# Designing a minibinder for Bacillus YunG

YunG is a Bacillus protein, and the sequence used here may be just one of its domains. The site is mostly loops, flanked by strand and helix residues, and mixes hydrophobic side chains with charged ones. All structures and binding outcomes below come from computation, not measurement.

Target sequence: MDNVKKKQIYDMLIKSWSIETSLKWTSENPAKGQCGVTALVVQEIYGGKIKKMKVGEVWHFYNFIGGQRVDFTETQFNEKLKYMGVESNREEAFADTAEKQYGILKEKITKELKLSFDS

Starting binder, 66 residues: QTIIEKIKKKIKILEDFLDKADVKNATKTTAGPKYGSDGANQDDPEFRAAAQMRLRLHKILKILKA

Predicted structure:
């Protein structure tokens, strides 16, 4: 996944993240609390693996696509992460989020993708 | 001045509460390996109320600083 595609996806996520997809959301930190729900939606659309690592006392979930680390929610953190992640899966990521939060983000991203297919 | 400072102090109190509740809720999610807390936060009415109040206070603060 090249940097142009990552930017396009991140812009869709920024538009889609809200208090409805994470209770930690603010306009100043829209990615906060979004890692599980985002990893699930990104994997569903683009495939690849889900990975996890501990950040403080909680698990952080992110994507691994085509041999490349893809972490759209890293911007929630004040410092750069030292990635030492291990294999995870959809079941573990779903335990990090609620089904309603996942459904809302999936719906919003699907709509954004349909708009991009018009070009 | 004092209104903006009072709002900032209330936001800080809510953030400290939410951080502690986040860790506590993360420890509730176990039949297997421990996972993040956000799913459990949705089932916690005190978490939901504090998160909504913090969001309101941030909106008010932006209006006052505009």
């Amino acid at each position: 996944m090249d940097n142009v595609k990552k930017k396009q996806i991140y812009d869709m996520l920024i538009k889609s993240w809200s208090i409805e997809t994470s209770l930690k959301w603010t306009s100043e930190n829209p990615a906060k609390g979004q890692c599980g729900v985002t990893a699930l939606v990104v994997q569903e659309i683009y495939g690849g693996k889900i990975k996890k690592m501990k950040v403080g006392e909680v698990w952080h979930f992110y994507n691994f696509i085509g041999g490349q680390r893809v972490d759209f929610t890293e911007t929630q953190f004040n410092e750069k992460l030292k990635y030492m992640g291990v294999e995870s899966n959809r079941e573990e990521a779903f335990a990090d989020t609620a089904e309603k939060q996942y459904g809302i983000l999936k719906e919003k991203i699907t709509k954004e993708l349909k708009l991009s297919f018009d070009s | 001045q004092t209104i903006i400072e009072k709002i900032k102090k209330k936001i800080k109190i809510l953030e400290d509460f939410l951080d502690k509740a986040d860790v506590k809720n993360a420890t509730k999610t176990t039949a297997g390996p421990k996972y993040g807390s956000d799913g459990a936060n949705q089932d916690d009415p005190e978490f939901r109320a504090a998160a909504q109040m913090r969001l309101r206070l941030h909106k008010i603060l932006k209006i006052l600083k505009a």

The binder meets the site with its first and second helices and the loop between them. Each candidate makes one swap in the best design so far and is compared with it. Target residues are labelled as such, and all others belong to the binder.

## His58Leu

His58, on the second helix, only grazes target Thr26 and Glu28. With leucine here, the predicted stability of the complex is about the same, and the starting design stays. Leu58 just brushes target Thr26, so the position may be too peripheral for a hydrophobic side chain to help.

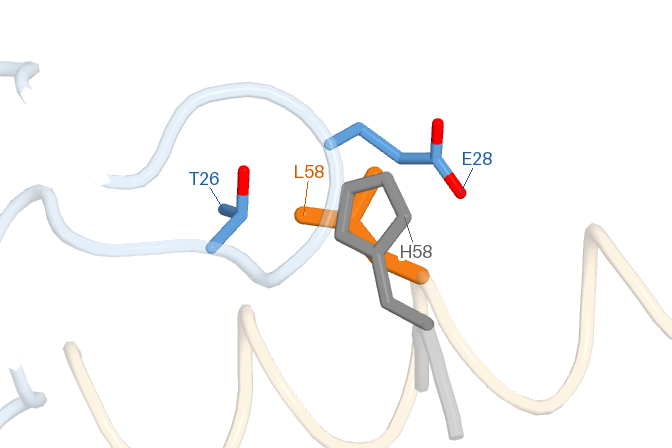
His58Leu beside target Thr26 and Glu28, with the old side chain gray, the new one orange and target residues blue. Throughout, dashed lines are the polar contacts of just the one model drawn; the text goes by what most predictions agree on, which may be fewer bonds.

## Gln52Tyr

Gln52, also on the second helix, makes faint contact with target Ile19. Tyrosine is predicted to stabilize the complex, and this candidate becomes the best design so far. The ring packs against target Ile19 and Leu23, probably covering these hydrophobic side chains better than a polar amide can. Asp38 and Arg54 also gain hydrogen bonds, to target Ser22 and the target Trp25 backbone respectively.

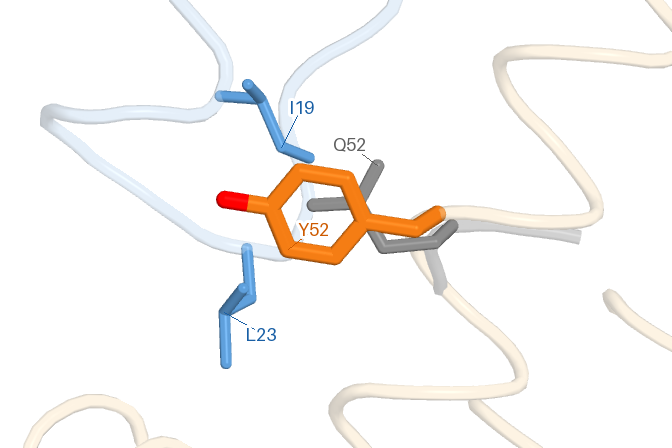
Gln52Tyr with target Ile19 and Leu23.

## Pro33Ala

In the loop, Pro33 rests against target Lys54 and Trp59, and its backbone hydrogen-bonds to the latter. Alanine leaves predicted stability essentially unchanged and is not kept. It preserves those contacts and adds target Val58, suggesting that the proline ring is dispensable.

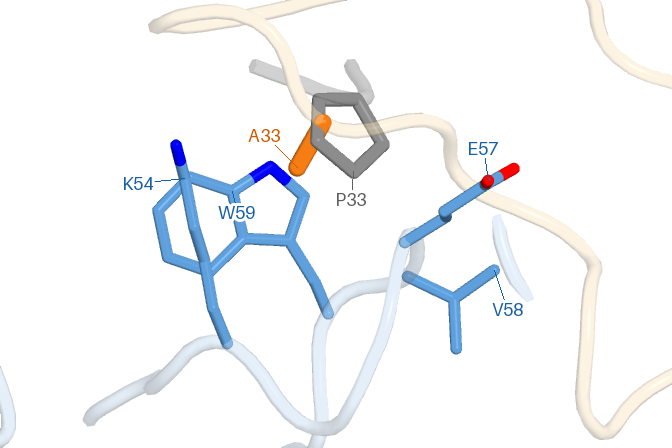
Pro33Ala with target Lys54, Glu57, Val58 and Trp59.

## His58Asn

His58 now brushes only target Glu28. Asparagine is predicted neither to stabilize nor to destabilize the complex, so histidine remains. Asn58 has no consistent target contact, though Lys62 gains a hydrogen bond to target Ser27. As with leucine, the side chain here seems to matter little.

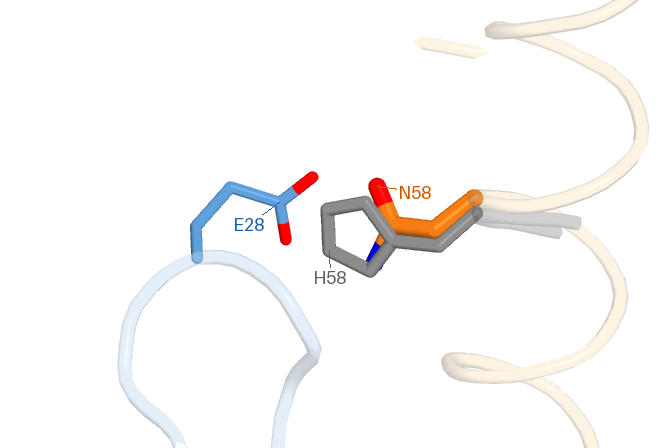
His58Asn near target Glu28.

## Arg54Met

From the second helix, Arg54 hydrogen-bonds to the backbone of target Leu23 and Trp25 and leans on target Thr26. The methionine candidate has about the same predicted stability and is set aside. Met54 cannot donate those bonds and only skims target Thr26. Perhaps the bonds add little because water can replace them.

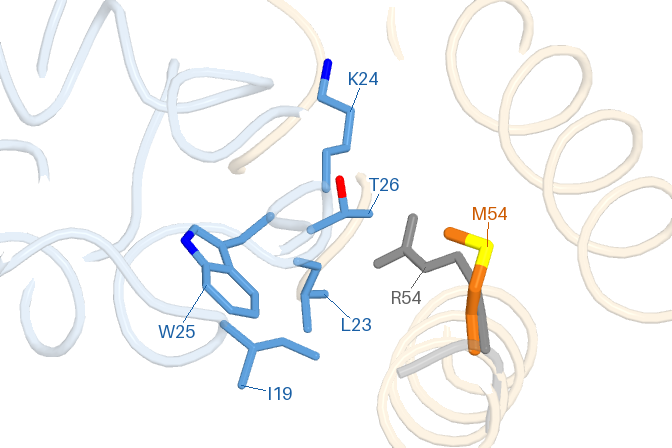
Arg54Met with target Ile19, Leu23, Lys24, Trp25 and Thr26.

## Gly36His

Gly36, in the loop, makes a backbone hydrogen bond to target Asp96. Histidine has no clear effect on predicted stability, and glycine stays. His36 packs against target Ala95 and Asp96 instead, which may offset the lost bond.

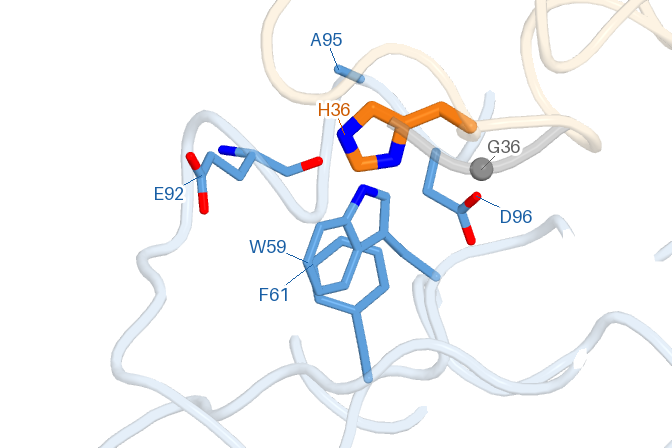
Gly36His with target Trp59, Phe61, Glu92, Ala95 and Asp96.

## Ala26Tyr

On the first helix, Ala26 hardly reaches target Val58. The complex is predicted to be about as stable with tyrosine, which is not carried forward. Tyr26 packs against target Trp59 and hydrogen-bonds to it, but Arg54 loses its bonds to the target backbone. Added contacts evidently need not bring a net gain.

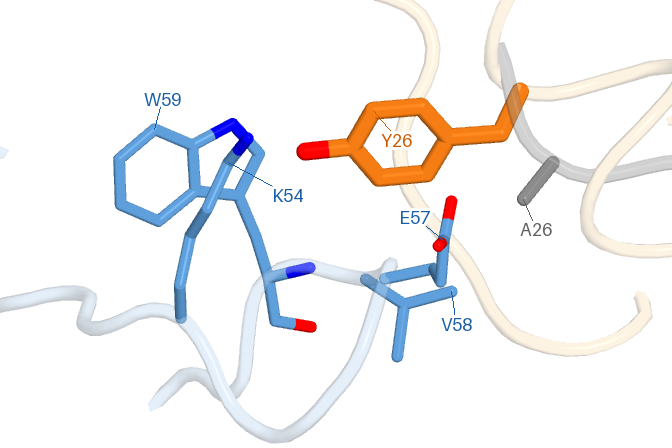
Ala26Tyr with target Lys54, Glu57, Val58 and Trp59.

## Phe47Trp

Phe47, on the second helix, lies against target Leu23. Tryptophan is predicted to destabilize the complex and is dropped. The candidate's placement on the target is too uncertain to assign contacts. The wider double ring may not fit, but that is a guess.

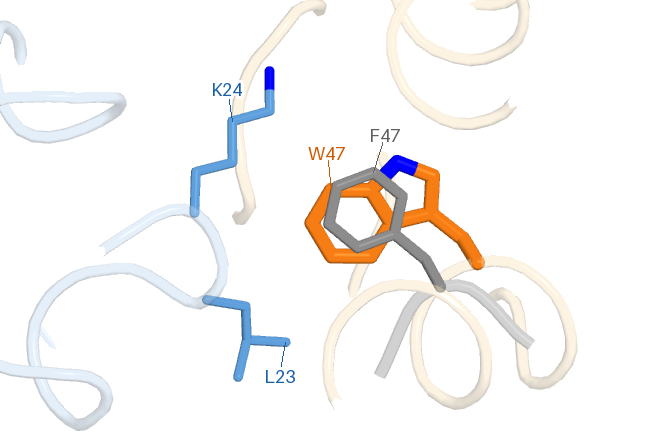
Phe47Trp with target Leu23 and Lys24.

## Pro33Glu

Pro33 still packs against target Lys54 and Trp59, with a backbone bond to the tryptophan. Predicted stability holds level with glutamate, and proline is retained. Glu33 merely grazes target Lys54, forming no salt bridge. Asp38 gains one with target Lys24, so shifts along the loop may compensate.

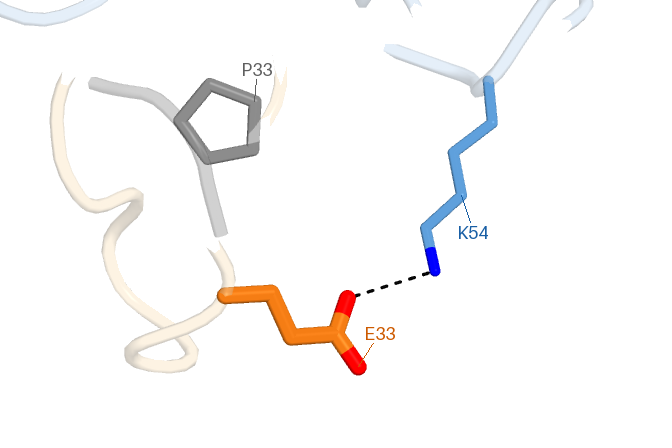
Pro33Glu near target Lys54, with the old binder overlaid on the new pose.

## Ser37Gly

Ser37, in the loop, hydrogen-bonds to target Asp96 through its backbone. Glycine here is predicted to stabilize the complex and is carried forward. The bond survives, while Gly36 gains a backbone bond to target Lys24, Tyr35 packs against target Asp96, and Asp38 against target Leu23. Glycine's wider range of backbone angles may let the loop settle more closely, despite the loss of Asp22's salt bridge to target Lys24.

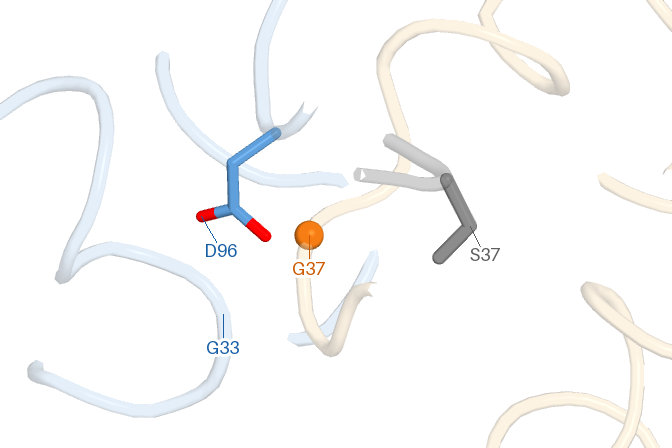
Ser37Gly with target Gly33 and Asp96, with the old binder overlaid on the new pose.

## Leu55Glu

Leu55, on the second helix, sits against target Ile19, Trp25 and Thr26. The prediction for glutamate is a destabilized complex, so leucine stays. Glu55 touches the same residues, but now brings a charge to a largely hydrophobic patch. The likely cost is stripping water from a carboxylate that has no charged partner.

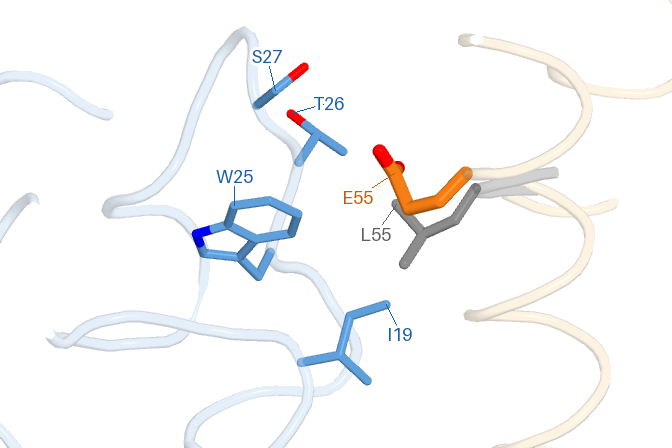
Leu55Glu with target Ile19, Trp25, Thr26 and Ser27.

## Asn41Ile

The loop residue Asn41 lightly contacts target Leu23. Isoleucine is predicted to destabilize the complex and is discarded. It does pack against target Leu23, but Phe47 no longer does, and hydrogen bonds from Gly36 to target Lys24 and from Asp38 to target Gln101 disappear. The branched side chain may crowd its neighbors and distort the loop.

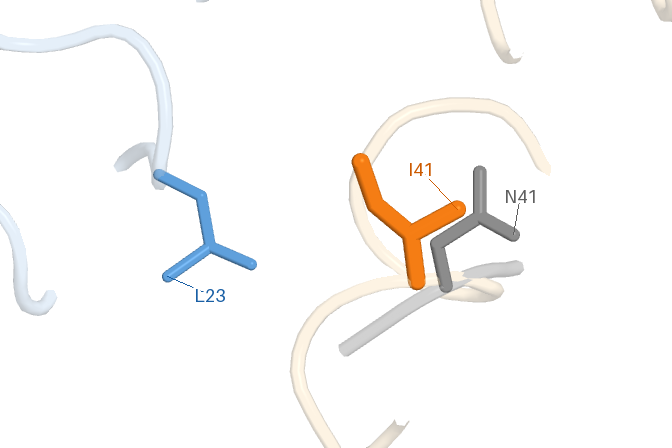
Asn41Ile beside target Leu23.

## Phe47Tyr

Phe47 contacts the target at Leu23. Tyrosine is predicted to stabilize the complex greatly, giving a new best design so far. The ring keeps its packing and gains a hydrogen bond to target Lys24. That lysine also regains its salt bridge with Asp22 and bonds to the Gly37 backbone. The added hydroxyl plausibly helps organize this polar network without the width of tryptophan.

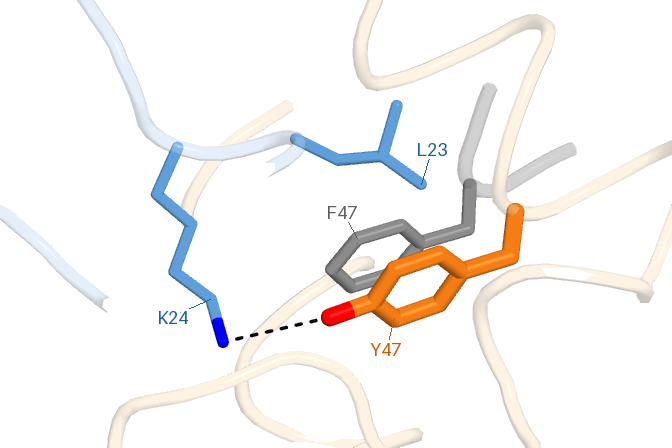
Phe47Tyr with target Leu23 and Lys24.

## Gly39Met

Gly39, in the loop, skims target Ala95, Asp96, Thr97 and Ala98. Methionine is predicted to destabilize the complex severely, and glycine remains. Met39 gains only a glancing contact with target Phe94. Further along the loop, Pro33 loses its packing against target Lys54 and Val58, and Lys34 its backbone bond to target Glu57. The loop may need glycine's small size or flexibility to seat properly.

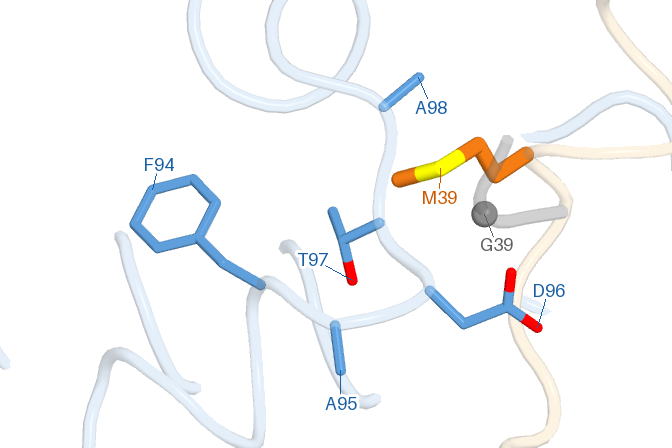
Gly39Met with target Phe94, Ala95, Asp96, Thr97 and Ala98.

## Ala51Val

Ala51, on the second helix, packs against target Leu23. A strongly destabilized complex is predicted with valine, which is not kept. Val51 reaches target Ile19 as well, but Tyr52 loses target Leu23, Leu55 loses target Ile19, and Arg54 loses its bond to the target Lys24 backbone. The extra bulk probably wedges the helix away.

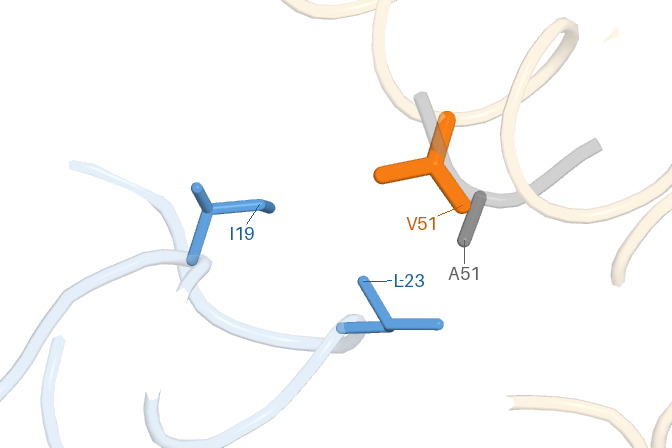
Ala51Val with target Ile19 and Leu23.

## Gln42Ala

Gln42, in the loop, rests on target Ala98 and Gln101. Trimming it to alanine makes little difference to predicted stability, and glutamine stays. Ala42 still packs against target Gln101, so the rest of the longer side chain seems to contribute little.

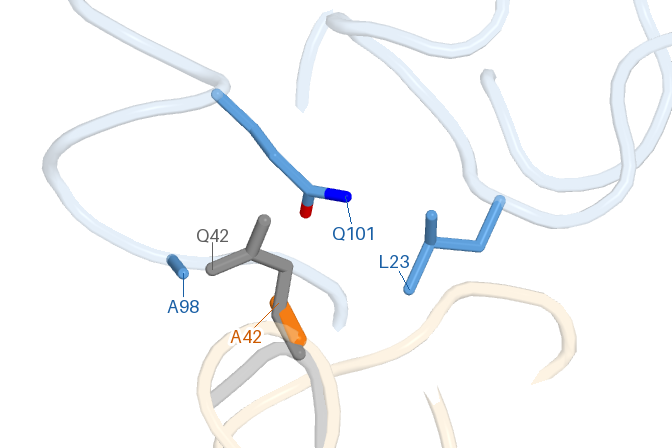
Gln42Ala with target Leu23, Ala98 and Gln101.

## Ala51Gly

Ala51 sets its methyl group against target Leu23. Glycine is predicted to destabilize the complex, and alanine is retained. Gly51 only grazes target Ile19 and Leu23, while Asp22 and Gly37 lose their bonds to target Lys24, though Asp19 gains a salt bridge to it. Glycine likely leaves a gap and loosens the helix. Taken with valine, this points to an alanine-sized space.

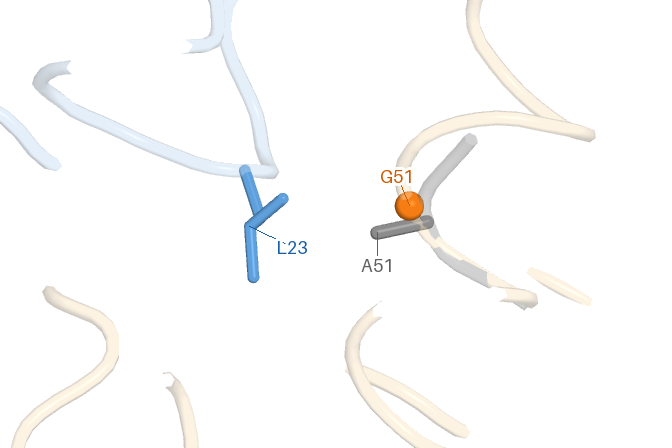
Ala51Gly beside target Leu23.

## The final design

The best design overall is Ser37Gly/Phe47Tyr/Gln52Tyr. Together, these swaps are predicted to stabilize the complex greatly relative to the start, and the modelled interface is confident.

Final sequence: QTIIEKIKKKIKILEDFLDKADVKNATKTTAGPKYGGDGANQDDPEYRAAAYMRLRLHKILKILKA

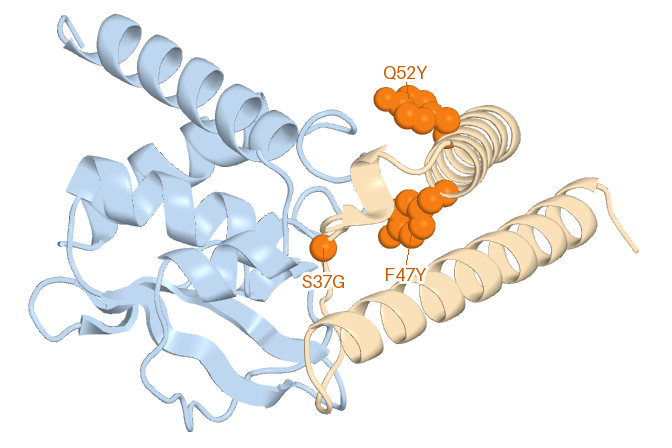
The whole final complex, with the target pale blue, the binder pale orange and side chains that differ from the start as orange spheres.

## What YunG wants from a binder

The predictions favor a close hydrophobic fit between the second helix and target Ile19, Leu23 and Trp25. Tyr52 supplies an aromatic ring, Leu55 an uncharged hydrophobic side chain, and Ala51 a small one. Tyr47 offers both a ring for target Leu23 and a hydrogen bond for target Lys24, which also pairs with the acidic Asp22 and Asp38.

In the loop, the predictions favor glycine at 37 and 39 and a backbone free to hydrogen-bond. Residues 36 to 38 bond this way to target Asp96, and Lys34 to target Glu57 and Trp59. Tyr35 packs against target Trp59 and Phe61, though its importance, like that of Asp22, Lys34 and Asp38, is not tested by a swap.

Binder positions 26, 33, 36, 42, 54 and 58 tolerate the swaps tried, without predicted gain. The predictions argue against added bulk at 39 or 51, glycine at 51, isoleucine at 41, tryptophan at 47 and a negative charge at 55.